# Redesigning a nanobody against ribosomal protein uL18

The target is bacterial large ribosomal subunit protein uL18: MISKVEKKVERDLKRKKRVRKDIFGLPDRPRVSVYKSNKYFYAQAIDDVRGITLSAVSSISKEHGKKLGDTTEDAKVLGKMMAEKLISKGITRIVFDRNFYMYHGVIKAFADTMRENGIQF

The starting nanobody, numbered sequentially rather than by an antibody scheme: QVQLVEYGGGSVQAGGYLRLSCVASGSDFDYLNMGWYRQAPGKERELVASIRGGGRTNYADSVKGRFTISRDNAKNTVYLQMNSLKPEDTAVYYCAAMDINDPEQDYWGQGTQVTVSS

All structures and binding effects here come from computation, not measurement.

## Design 1: G53T

In this model, G53T appears to leave the binder better at binding the target. In CDR2, glycine only grazes the target's K21 and D22, whereas threonine hydrogen-bonds to D22 and the K21 backbone. Its small polar side chain seems to suit this loop. Binder D106 also gains packing against target M102, and this becomes the working design.

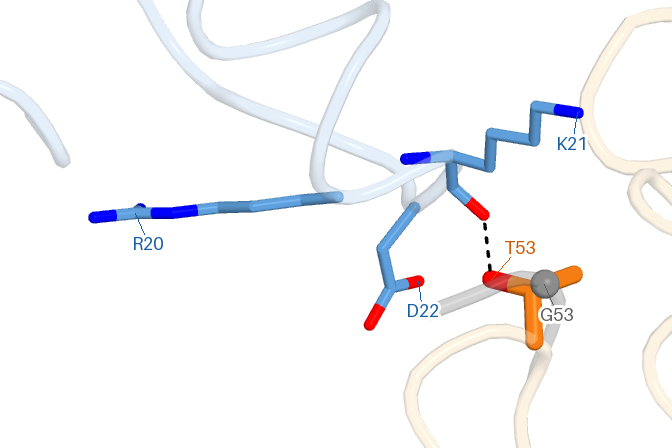
G53T beside target R20, K21 and D22, with the old side chain gray, the new one orange and target residues blue. Only one of the repeated predictions is pictured each time, with dashes for its possible hydrogen bonds; the text follows the consensus of the predictions, so the two can differ.

## Design 2: R52T

The R52T variant is predicted to lose much strength against the working design. In CDR2, R52 forms salt bridges with the target's D22 and D97, hydrogen-bonds to its N99 and packs against its F100. Threonine has neither the reach nor the charge for this, which may explain why no reliable complex emerges. R52 stays.

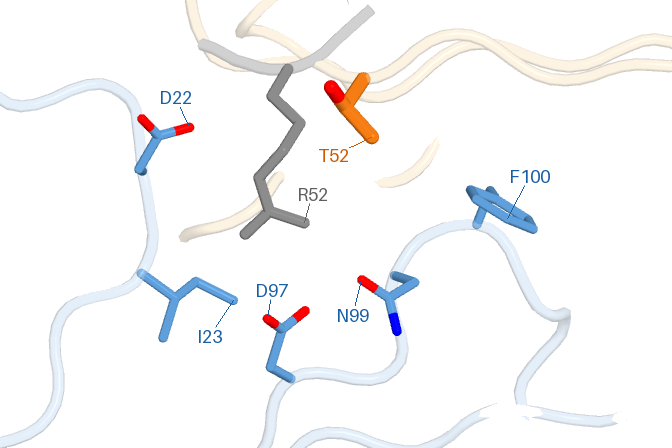
R52T with target D22, I23, D97, N99 and F100.

## Design 3: G54Q+D106G

G54Q+D106G is predicted to bind far more loosely than the working design, and its placement on the target is uncertain. G54 in CDR2 only brushes target D22, but D106 in CDR3 forms a salt bridge with target R98, packs against M102 and hydrogen-bonds to the Y103 backbone. Losing that carboxylate is a plausible cause, though glutamine could also crowd CDR2. Neither substitution is kept.

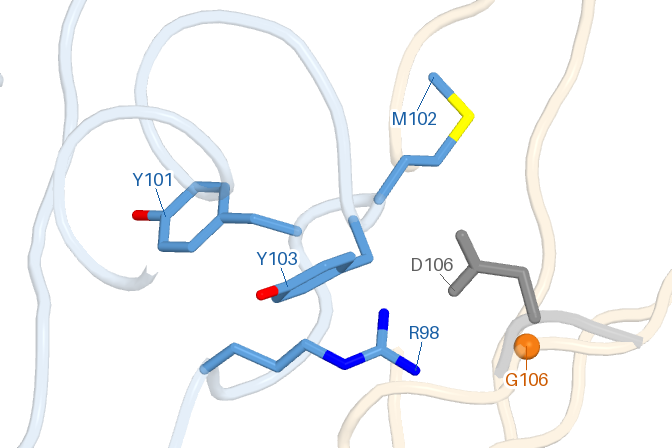
D106G, laid onto the earlier design's pose, with target R98, Y101, M102 and Y103.

## Design 4: R52H

In the R52H variant, predicted recognition of the target is much poorer than in the working design. No dependable binding pose is found. Histidine is shorter than arginine and mostly neutral, so it probably cannot replace the salt bridges to the target's D22 and D97. The substitution is dropped.

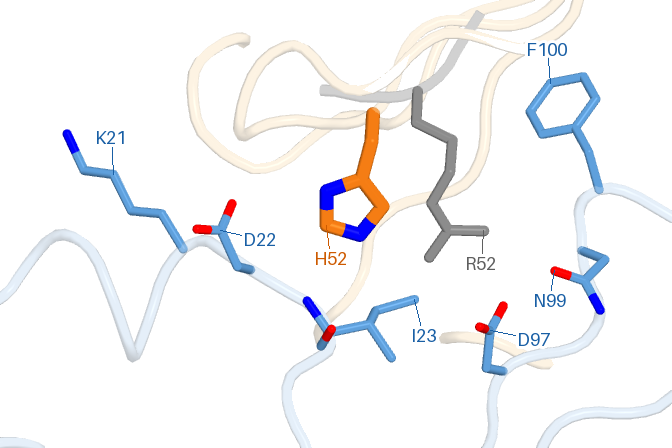
R52H with target K21, D22, I23, D97, N99 and F100.

## Design 5: P103L+D106W

If P103L+D106W is introduced, binding is expected to weaken. At CDR3 position 103, leucine keeps proline's packing on target F96 and its backbone hydrogen bond to R98, while adding packing on the target's R98, Y103 and F121. Tryptophan lies against target F100, Y101 and M102, but gives up aspartate's salt bridge to R98 and hydrogen bond to the Y103 backbone. Binder E104 also loses its salt bridge to target R115.

The extra packing apparently fails to repay these polar losses, and the pair is discarded.

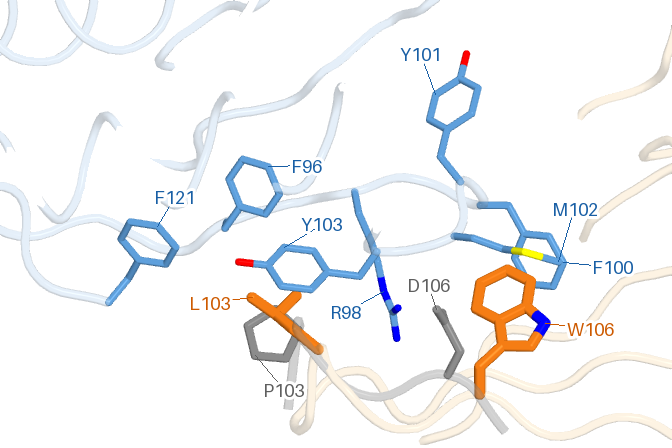
P103L+D106W with target F96, R98, F100, Y101, M102, Y103 and F121.

## Design 6: S50R

Against the working design, S50R loses heavily on predicted affinity. The small serine in CDR2 packs against target F100, a ring also contacted by binder L47 and R52. A long, charged arginine probably overfills this space, and the model cannot settle on a pose. It is not kept.

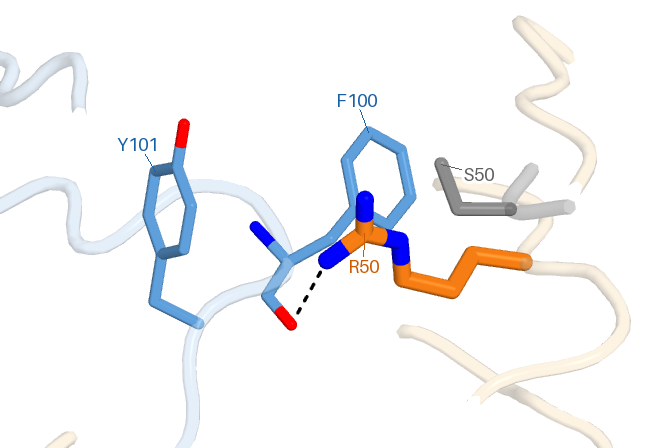
S50R beside target F100 and Y101.

## Design 7: T53R

In this model, T53R appears to leave the binder much worse at binding, with no trustworthy pose. Threonine's hydroxyl had supplied hydrogen bonds to target D22 and the K21 backbone. Arginine might seem a good partner for D22, but its bulk and charge may fit poorly beside the target's R20 and K21. T53 remains.

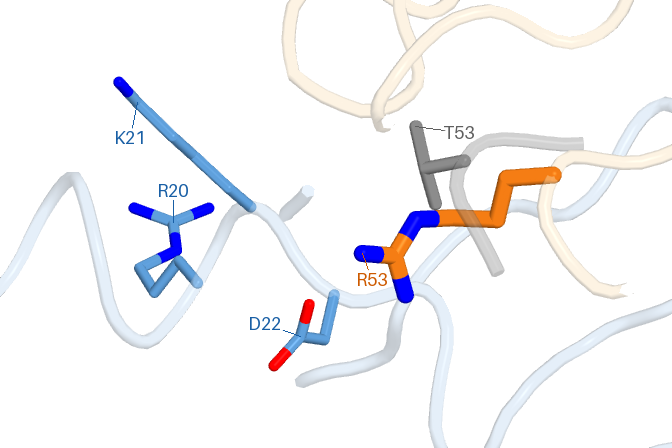
T53R near target R20, K21 and D22.

## Design 8: R52G+N101G

The modelled interaction of R52G+N101G loses a great deal of strength against the working design. No convincing complex forms. N101 in CDR3 has no lasting target contact to lose, while glycine at 52 removes the side chain linking target D22, D97, N99 and F100. Given Designs 2 and 4, losing R52 is probably explanation enough. Both substitutions are dropped.

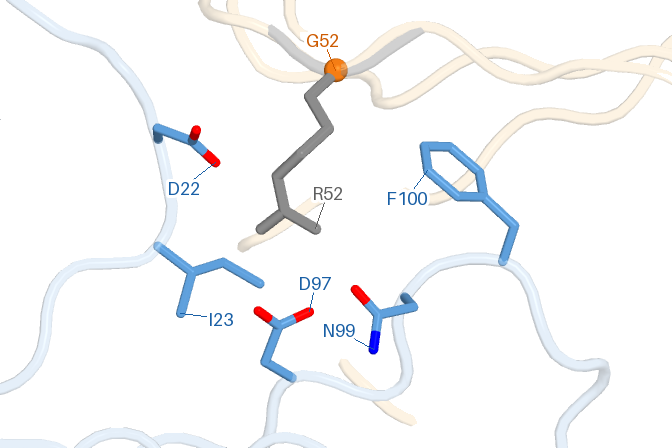
R52G, laid onto the earlier design's pose, with target D22, I23, D97, N99 and F100.

## Design 9: M98Y+P103V

M98Y+P103V is expected to bind far more tightly than the working design. In CDR3, methionine packs against target R98 and F100; tyrosine keeps the R98 contact and trades the other for a hydrogen bond to the N99 backbone. Valine retains proline's packing on target F96 and its backbone hydrogen bond to R98, and now packs against R98 too. Binder Q105 loses its backbone hydrogen bond to that arginine.

An aromatic ring and a compact aliphatic group may together fit target R98 more snugly, though their shares of the gain cannot be separated. Both enter the working design.

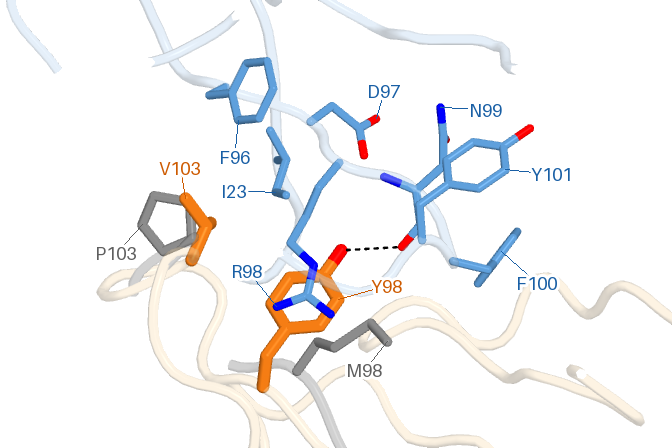
M98Y+P103V with target I23, F96, D97, R98, N99, F100 and Y101.

## Design 10: Y98M+I100L

With Y98M+I100L, computed recognition of the target is far poorer than in the working design. Methionine regains packing on target F100 but loses tyrosine's hydrogen bond to the N99 backbone. Also in CDR3, I100 lies against the target's K21, D22 and I23, whereas leucine reaches only I23. Either loss could matter, and the return of binder Q105's backbone hydrogen bond to target R98 does not compensate. Y98 and I100 stay.

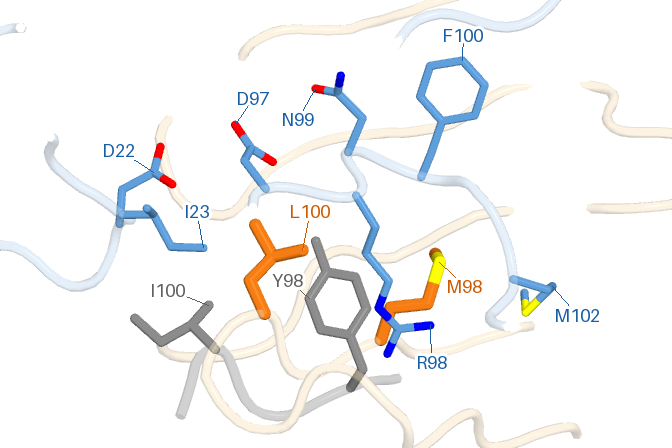
Y98M+I100L with target D22, I23, D97, R98, N99, F100 and M102.

## Design 11: D28I+S50G

If D28I+S50G is introduced, binding is predicted to improve. CDR1 position 28 makes no steady target contact as either residue, and glycine at 50 touches target F100 more lightly than serine does. Binder framework residue R45 gains packing on target M102, while binder E104 comes close to the like-charged target D112.

Removing the serine side chain may let the surfaces settle differently, but the contacts do not clearly explain the gain or assign it to either substitution. The pair joins the working design.

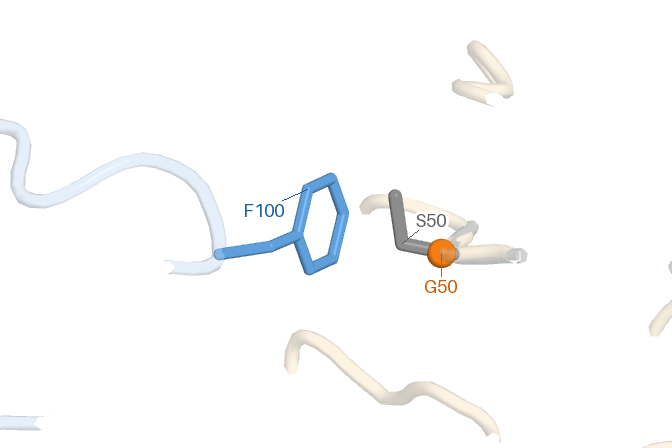
S50G beside target F100.

## Design 12: I51L+Y98N

Against the working design, I51L+Y98N loses by a wide margin on predicted affinity. CDR2 position 51 just skims target F100 before and after. Asparagine at 98, like tyrosine, packs on target R98 and hydrogen-bonds to the N99 backbone, and binder N33 gains contacts with N99.

However, binder V103 stops packing on target R98, R45 leaves target M102, and R52 approaches the like-charged target R31, although E104 moves away from target D112. Tyrosine's ring may support the surrounding fit, but I51L could share the blame. Neither is kept.

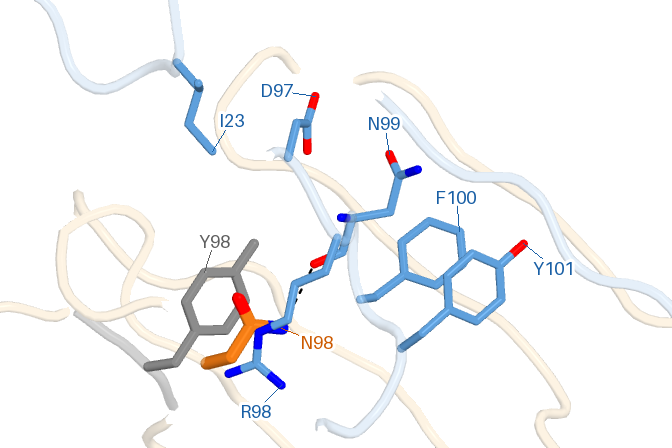
Y98N with target I23, D97, R98, N99, F100 and Y101.

## Design 13: T53G

In this model, T53G appears to leave the binder no better or worse at binding. Threonine, which by now bonds only to the target's K21 backbone, gives way to a glycine that grazes K21 and D22. The backbone of binder G54 picks up a hydrogen bond to D22, and E104 is no longer near target D112. These shifts may offset the loss, suggesting that threonine's benefit depends on its surroundings. The working design retains T53.

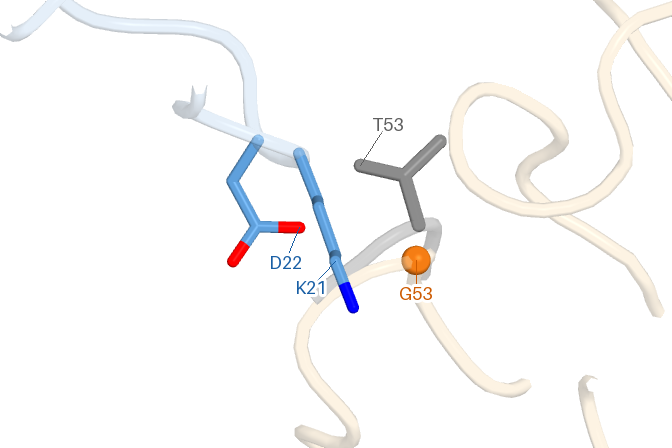
T53G beside target K21 and D22.

## Design 14: T53G+D102S

The T53G+D102S variant is predicted to lose strength against the working design. Glycine again forfeits the bond to the target's K21 backbone. In CDR3, D102 has no persistent contact, and serine only brushes target R98.

Other contacts rearrange: binder L47 moves from target F100 to Y101, and R45 loses target M102. Binder Y37 gains a bond to the M102 backbone, and R52 shifts its bond with target N99 to the backbone. Since T53G alone is predicted to make little difference, D102S or the combination seems responsible, perhaps by altering how CDR3 sits. The pair is dropped.

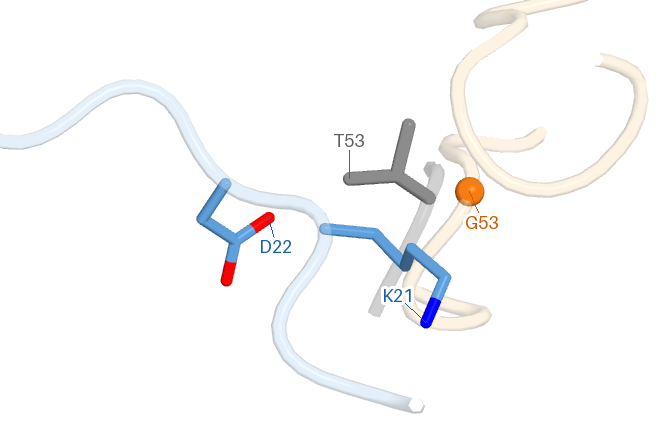
T53G with target K21 and D22.

## Design 15: I100L+N101R

I100L+N101R is predicted to bind more loosely than the working design. Leucine keeps isoleucine's packing on target D22 and I23 but loses K21, and binder position 101 still makes no steady contact. Binder R45 leaves target M102, while E104 draws away from target D112. As in Design 10, leucine covers less of the target loop, though adding positive charge against a basic target could also hurt. Neither substitution is carried forward.

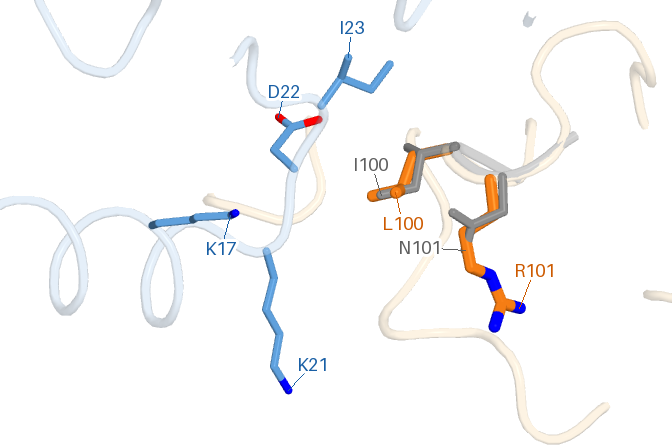
I100L+N101R with target K17, K21, D22 and I23.

## Design 16: Y98W

With Y98W, predicted recognition of the target is poorer than in the working design. Tryptophan preserves the packing on target R98 and the hydrogen bond to the N99 backbone, and even adds packing on I23. The contacts do not explain the decline, although the larger ring may fit with some strain. Y98 stays.

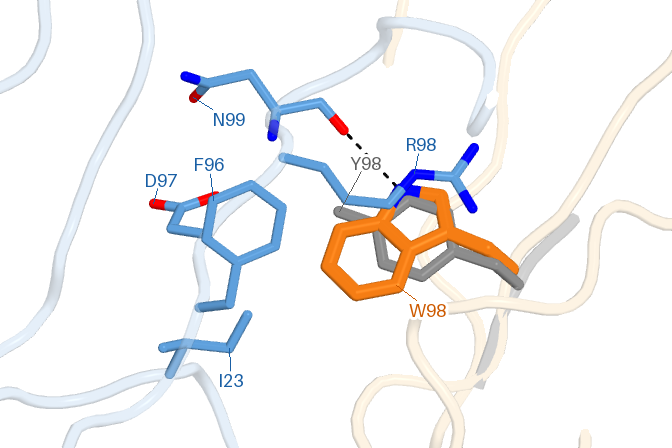
Y98W with target I23, F96, D97, R98 and N99.

## Design 17: D30A+R52H

If D30A+R52H is introduced, binding is expected to weaken sharply. CDR1 position 30 only skims target K21 either way. Histidine at 52 still packs on target F100 but loses arginine's salt bridge to D97 and hydrogen bond to N99, and binder R45 loses target M102. In line with Design 4, those polar contacts probably matter more than the packing that survives. Both substitutions are discarded.

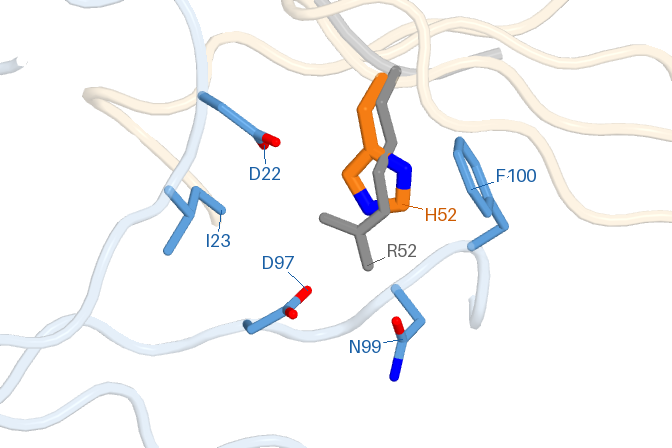
R52H with target D22, I23, D97, N99 and F100.

## What the predictions favor

The best overall is Design 11, carrying D28I+S50G+G53T+M98Y+P103V. It is predicted to bind far better than the starting nanobody, with a confidently modelled interface.

Its sequence is: QVQLVEYGGGSVQAGGYLRLSCVASGSIFDYLNMGWYRQAPGKERELVAGIRTGGRTNYADSVKGRFTISRDNAKNTVYLQMNSLKPEDTAVYYCAAYDINDVEQDYWGQGTQVTVSS

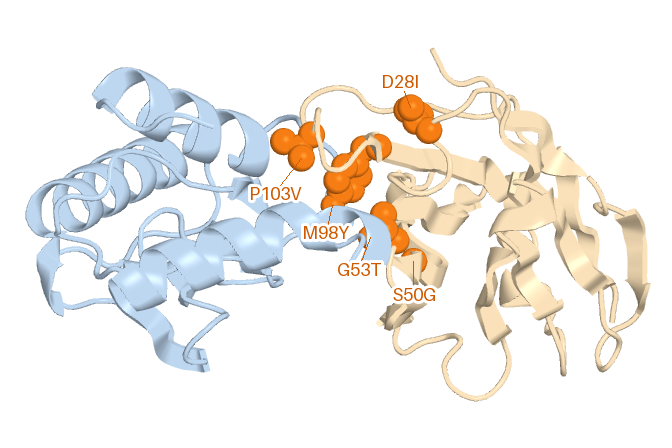
The final complex, with the target pale blue, the binder pale orange and side chains that differ from the start as orange spheres.

The predictions favor a binder that wraps the target's stretch from F96 to Y103 and pairs with its charges. Arginine at binder position 52 is the clearest requirement, engaging target D97, N99 and F100. Aspartate at 106 pairs with target R98 and glutamate at 104 with target R115, though neither is tested alone.

Around these charges, fit appears to count for more than bulk. The favored CDR3 has tyrosine at 98 and valine at 103 against target R98, and isoleucine at 100 along target K21 to I23. Small residues suit CDR2: glycine or serine at 50, and threonine or, in the later background, glycine at 53. Binder Y37, L47 and N58 meet target F100, while R45 and W108 pack against target M102.

The predictions argue against replacing R52, placing arginine at 50 or 53, or enlarging Y98 to tryptophan. Removing D106 and placing leucine at 100 also look unfavorable, although both occur only alongside other substitutions.